Designing a minibinder against an LprI family protein

The target is a lysozyme inhibitor LprI family protein from Pseudomonadota.

Target sequence: MKRLLWLLLMASSSSMALDCNNATTTLDMNECAAQEQQVVEARLNEVYRNVMKHLEGNEDHYPEVRAKLLEGQRAWIKFREADCEAQYILHQDGTMRNLVHIGCMQSHAEQRIKSLQAFIGSD

Starting binder sequence: SEEELEAARRRVRRMMLEMMRQQGYSEDIIRRMMEYYNSPEGRELFEQFFNDLGQIDPMEVYAFMIVMRQRLGITPEELQ

The predicted pose of the binder on its target:
Amino acid sequence: MKRLLWLLLMASSSSMALDCNNATTTLDMNECAAQEQQVVEARLNEVYRNVMKHLEGNEDHYPEVRAKLLEGQRAWIKFREADCEAQYILHQDGTMRNLVHIGCMQSHAEQRIKSLQAFIGSD
Amino acid sequence: SEEELEAARRRVRRMMLEMMRQQGYSEDIIRRMMEYYNSPEGRELFEQFFNDLGQIDPMEVYAFMIVMRQRLGITPEELQ
């Protein structure tokens, strides 16, 4: 009983730390790109929240701007999902298909971040 | 062939430069990306990444640039 529990604990330490400066296999490249994708998605969500918070101000037209921006964001999410699935299918026979999908999602996110930031402006 | 490879590398170089400019990469980041691209390591990555030299599209180049940035330790924050 105690020896079996000890062996199970020893078997749980098999993974090597991933070094994204030296990711040479497709599996490691995919994982590193997925980690960056999470960072970019978090930034997109933060920018969206900041724009919506800015639009809680006292300008008379802000409630309608917020309503349309929410509608636009939901439509954009569906658009990105479909567009990037099409890209994935287009490259389905390639060894880099997962990287193409991740790149598609990230490219759309970067463009959307810029569009959203324009709502705040520099003023 | 070597001729196909050279032609493909010229096309990808042009596409990357255009993408980096449109995305607002700093001069320093563009220089570091191109230095890596021209290095033996960058050439090896290119050949690993692109199996069909006649059909390289912009989304493949974008994904290739993601891997290059990670090899260089360039974070999303540095791209702003």

All structures and binding effects described here are computed predictions, not measurements.

What does Gln70Leu, in the binder's fourth helix, do to the starting design? It is predicted to be advantageous, and this variant becomes the running best. Glutamine hydrogen-bonds to target Glu36 and the backbone of Cys32. Leucine gives up those bonds but keeps a backbone hydrogen bond to target Asn21 and rests against Ala33 as well as Cys32, which suggests that this patch suits nonpolar packing.

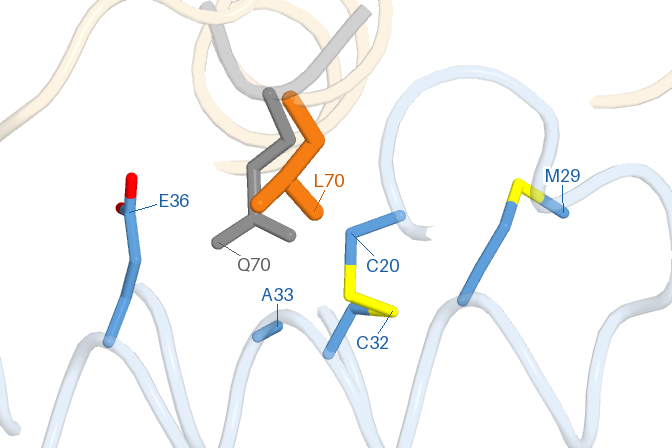
Gln70Leu, with the old side chain in gray, the new one in orange, and target Cys20, Met29, Cys32, Ala33 and Glu36 in blue. These views use one predicted model apiece and draw its polar contacts as dashes; the discussion ignores those that don't recur across predictions.

How do Ile66Thr and Leu72Met, in the same helix, fare together? The variant is inferior to the running best by the score. Isoleucine touches target Ala33 and Gln106, whereas the smaller threonine keeps only Ala33. Binder Val67 also loses target Leu99, and binder Arg69 its hydrogen bond to Gln106. Packing seems to loosen, though Met72, which gives up a faint contact with target Asn21, may share the blame.

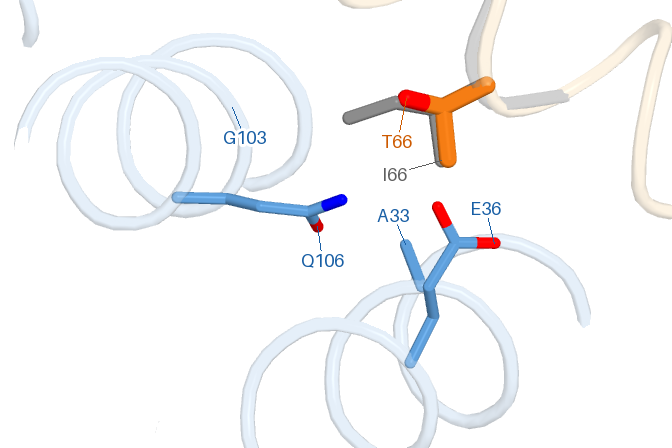
Ile66Thr beside target Ala33, Glu36, Gly103 and Gln106.

What follows from Ile74Asn, in the loop after that helix? The result is a large predicted loss, and the binder can no longer be placed reliably. Ile74 only grazes target Glu36, so its contacts do not explain this. Its hydrophobic side chain may instead support the binder's own fold.

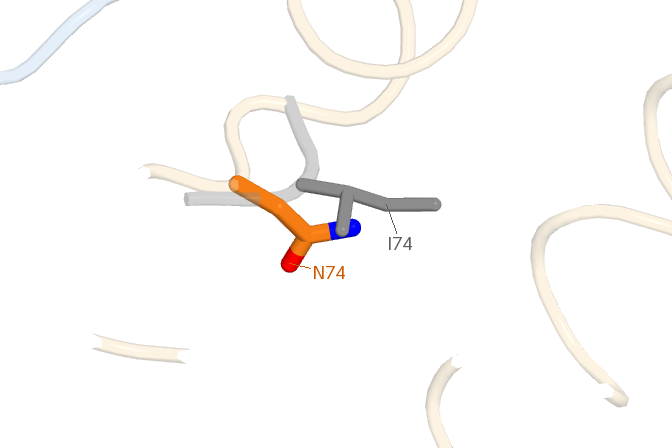
Ile74Asn, with no target residue near enough to be drawn.

What if Leu72His and Ile74His are combined? The pair is predicted to be severely damaging, with no dependable binding arrangement. The original side chains merely brush target Asn21 and Glu36, respectively. A structural role for binder Ile74 would fit again, but the two mutations cannot be separated here.

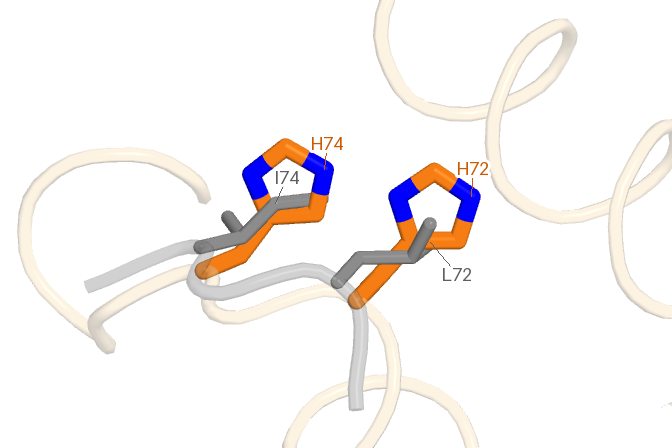
Leu72His and Ile74His, with no target residue within drawing range.

How does the design respond to Arg71Lys, Ile74Tyr and Gln80His? It is far inferior by the score, and its position on the target becomes uncertain. In the running best, Arg71 hydrogen-bonds to the backbone of target Ala23, and the terminal Gln80 to target Arg43. Disturbing either bond could matter, as could replacing binder Ile74 once more.

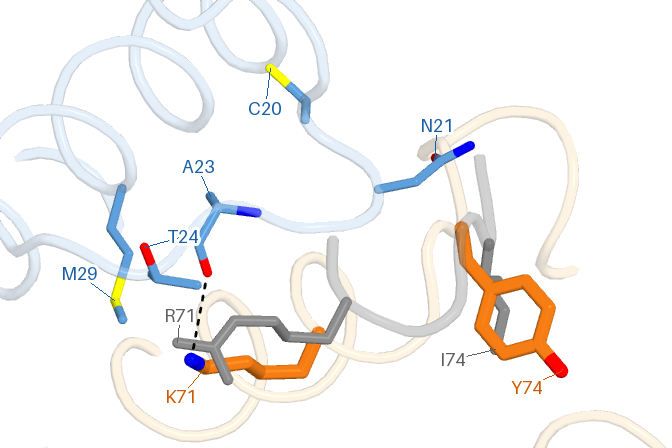
Arg71Lys and Ile74Tyr, shown with target Cys20, Asn21, Ala23, Thr24 and Met29.

What does Leu70Asp do? It brings a large predicted loss and leaves no trustworthy model of the complex. Aspartate would put a negative charge where leucine lies against target Cys32 and Ala33, close to the acidic Glu36. Lost packing and charge repulsion are both plausible causes.

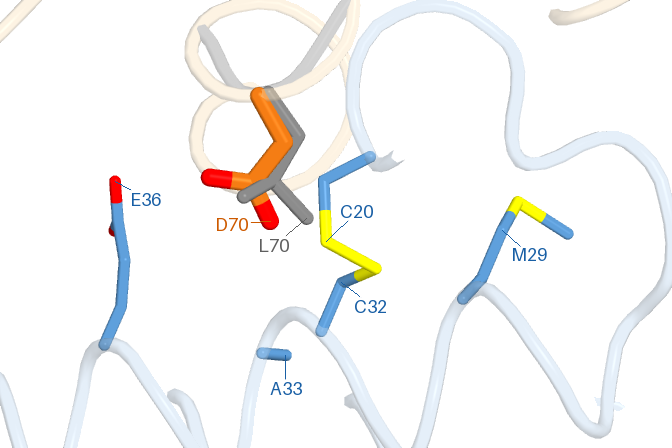
Leu70Asp laid onto the earlier design's pose, among target Cys20, Met29, Cys32, Ala33 and Glu36.

What comes of Glu60Gln, Val67Ala and Leu72Ile, all in the fourth helix? The modelled interface deteriorates. Binder positions 60 and 72 keep their contacts, but alanine scarcely reaches target Met29 and Leu99, against which valine sits. Although some contacts appear elsewhere, binder Ile66 loses its packing and Gln48 its hydrogen bond to target Thr24. Poorer filling at position 67 is a likely contributor, but it is not tested alone.

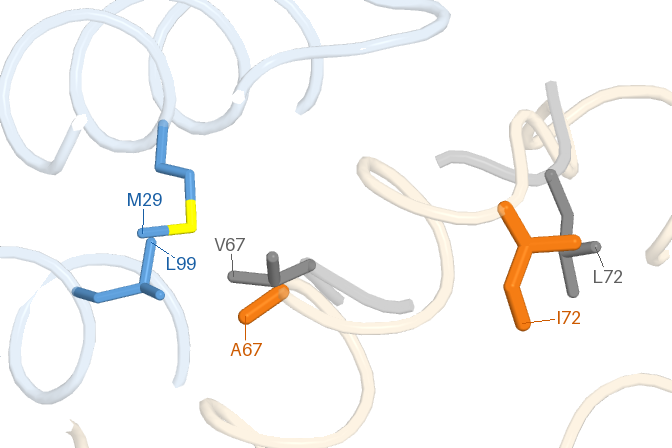
Val67Ala and Leu72Ile, shown with target Met29 and Leu99.

What happens when Arg69Glu reverses a charge on that helix? The mutation is predicted to be highly damaging, and no credible placement emerges. Arginine forms a salt bridge with target Glu36 and a hydrogen bond with Gln106. Glutamate cannot keep that salt bridge and would probably repel Glu36.

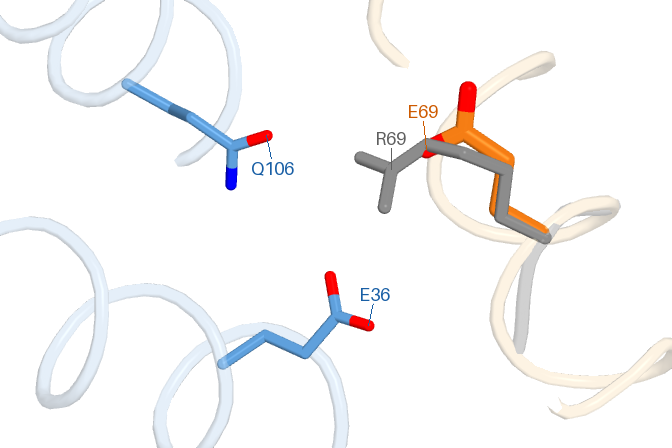
Arg69Glu laid onto the earlier design's pose, with target Glu36 and Gln106.

How do Phe49Leu, Met59Gln and Leu70Arg compare with the running best? Together they give a predicted loss, and the binder sits differently. Position 49, in its third helix, moves from target Met96 and Leu99 to Thr26 and Met29, while position 59 leaves target Gln87 and Cys104. Binder Arg70 touches target Cys20 and forms a salt bridge with Glu36, apparently too little to make up for the original packing.

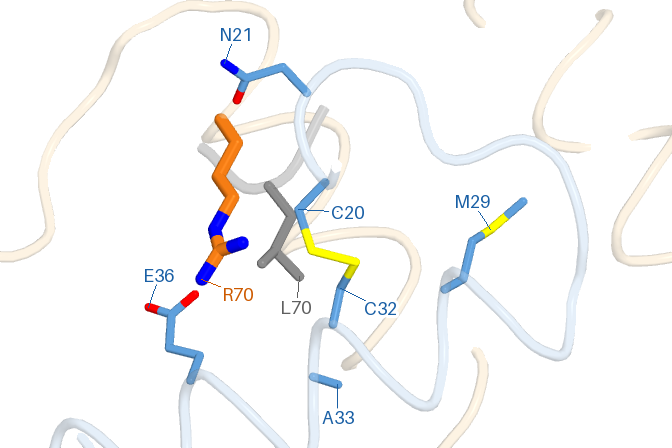
Leu70Arg with target Cys20, Asn21, Met29, Cys32, Ala33 and Glu36.

What is the effect of Leu45Phe, in the third helix? The variant is inferior by the score. Phenylalanine makes fuller contact with target Met29 than leucine does, but binder Gln80 loses its hydrogen bond to target Arg43. The larger ring may shift the fit elsewhere, so added local contact need not help the whole.

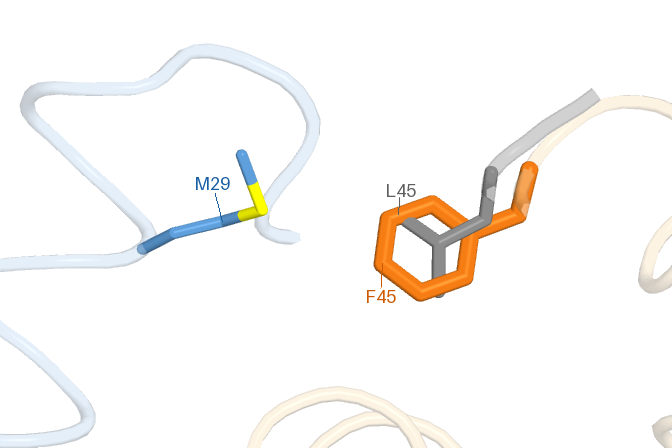
Leu45Phe next to target Met29.

What do Phe50Gln and Met59Ile do together? The modelled interface improves greatly, and both are carried forward. Near the start of the fourth helix, isoleucine keeps target Cys104 and exchanges Gln87 for the hydrophobic Val100. Binder Phe49 gains target Met29, and binder Asp52 meets target Gly94 and hydrogen-bonds to the Thr95 backbone, although binder Tyr62 and Ile66 lose their packing against target Gln106. The branched side chain may seat the binder better. Position 50 has no lasting target contact before or after, but could act indirectly through the third helix.

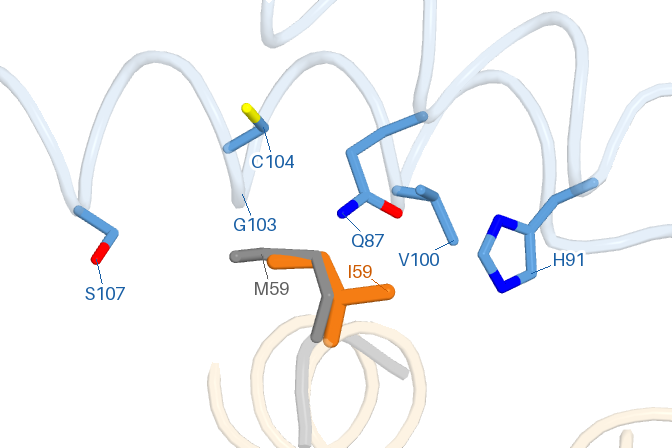
Met59Ile among target Gln87, His91, Val100, Gly103, Cys104 and Ser107.

Where do Gln48Arg and Ile66Leu lead? They are predicted to be damaging. In the third helix, arginine keeps the hydrogen bond to the backbone of target Thr24 and adds contact with Met29, while leucine settles against target Ala33. Binder Tyr62 and Ala63 gain contacts too, so the contacts offer no clear reason for the loss.

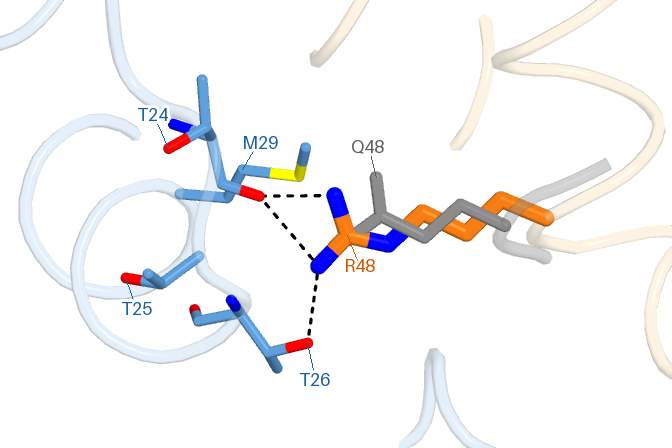
Gln48Arg beside target Thr24, Thr25, Thr26 and Met29.

What about Ala7Glu in the first helix, with Leu79Ala in the tail? The variant is superior by the score and becomes the running best. Neither position has a stable target contact before or after. Binder Ile66 nevertheless regains target Gln106, and binder Gln80 hydrogen-bonds to target Glu110. The benefit is presumably indirect and cannot be assigned to either mutation.

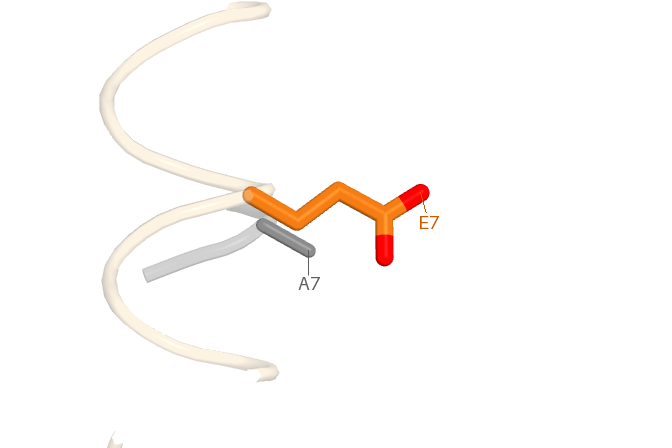
Ala7Glu, with no target residue close enough to show.

How does pairing Gln23Arg with Leu53Met turn out? The modelled interface deteriorates sharply. In the first helix, position 23 trades a backbone hydrogen bond to target Lys114 for a hydrogen bond to Ser107 and a salt bridge with Glu110. In the third, methionine touches target Met96 as leucine does, while elsewhere binder Ile66 loses target Gln106. These changes hardly explain so large a loss, and they show that a new salt bridge guarantees no gain.

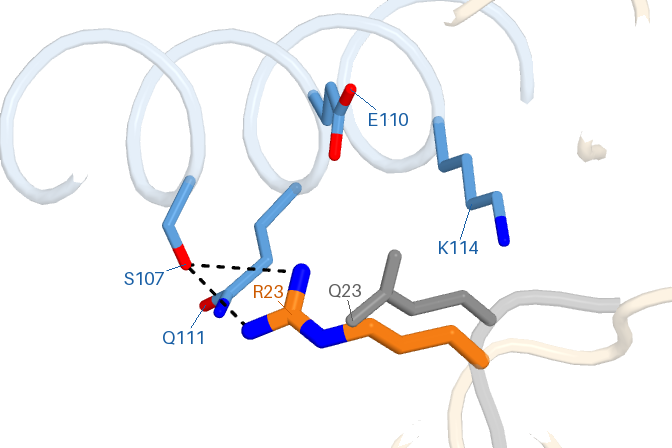
Gln23Arg with target Ser107, Glu110, Gln111 and Lys114.

What results from Ile59Val, Glu60Leu and Arg71His, along the fourth helix? There is a predicted gain, and all three join the running best. Valine keeps target Val100 and swaps Cys104 for Gln87. Leucine retains glutamate's contact with target His91 and also reaches Met96 and Val100. Histidine preserves the hydrogen bond to the backbone of target Ala23, and its own backbone bonds to Asn21. Binder Ile66 again loses target Gln106. Better hydrophobic coverage by Leu60 is a reasonable explanation, though no variant isolates it.

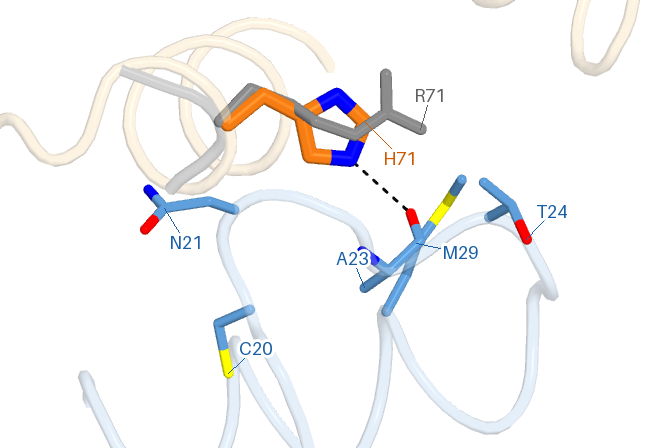
Arg71His beside target Cys20, Asn21, Ala23, Thr24 and Met29.

What does Ala63Glu, in the same helix, bring? It is predicted to be strongly damaging and is not kept. Alanine rests against target Leu99. With glutamate, the binder relocates, and the new side chain touches target Leu44 and Asn45, forms a salt bridge with Arg80 and lies near the like-charged Glu41. The original nonpolar site probably cannot accommodate a longer, charged residue.

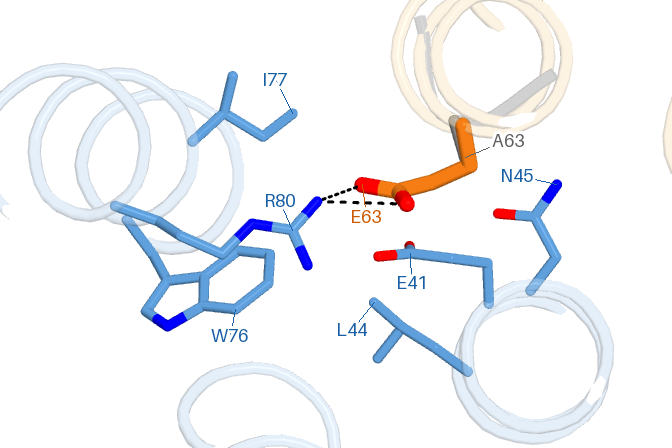
Ala63Glu with the old binder laid onto the new pose, near target Glu41, Leu44, Asn45 and Arg80.

The best design overall carries Ala7Glu, Phe50Gln, Met59Val, Glu60Leu, Gln70Leu, Arg71His and Leu79Ala. It is far superior to the start by the score, and its interface is predicted with confidence.

Final binder sequence: SEEELEEARRRVRRMMLEMMRQQGYSEDIIRRMMEYYNSPEGRELFEQFQNDLGQIDPVLVYAFMIVMRLHLGITPEEAQ

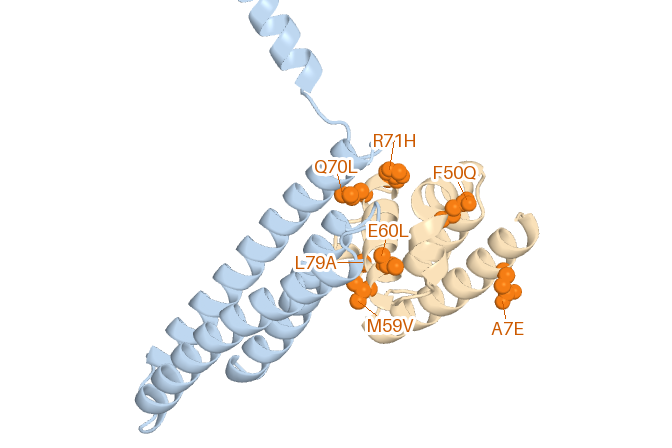
The whole final complex, with the target in pale blue, the binder in pale orange and side chains that differ from the start as orange spheres.

The predictions favor a largely nonpolar face on the binder's fourth helix: a branched residue at 59 and leucine at 60 against target Val100, a small Ala63 against target Leu99, Val67 against target Met29 and Leu99, and Leu70 against target Cys32 and Ala33. Binder Tyr62 covers target Gly103 and Ser107, and binder Leu45, Phe49 and Leu53 extend the packing over target Met29 and Met96. The preferences at 59, 60 and 67 rest on combined mutations.

Around this core, the models favor polar partners: binder Arg69 for target Glu36 and Gln106, binder Asp57 for target His91, and binder Gln48, Asp52 and His71 for the backbone of the target's loops. They argue against acidic residues at binder positions 63, 69 and 70, against phenylalanine at 45, and against replacing Ile74, however little of the target it touches.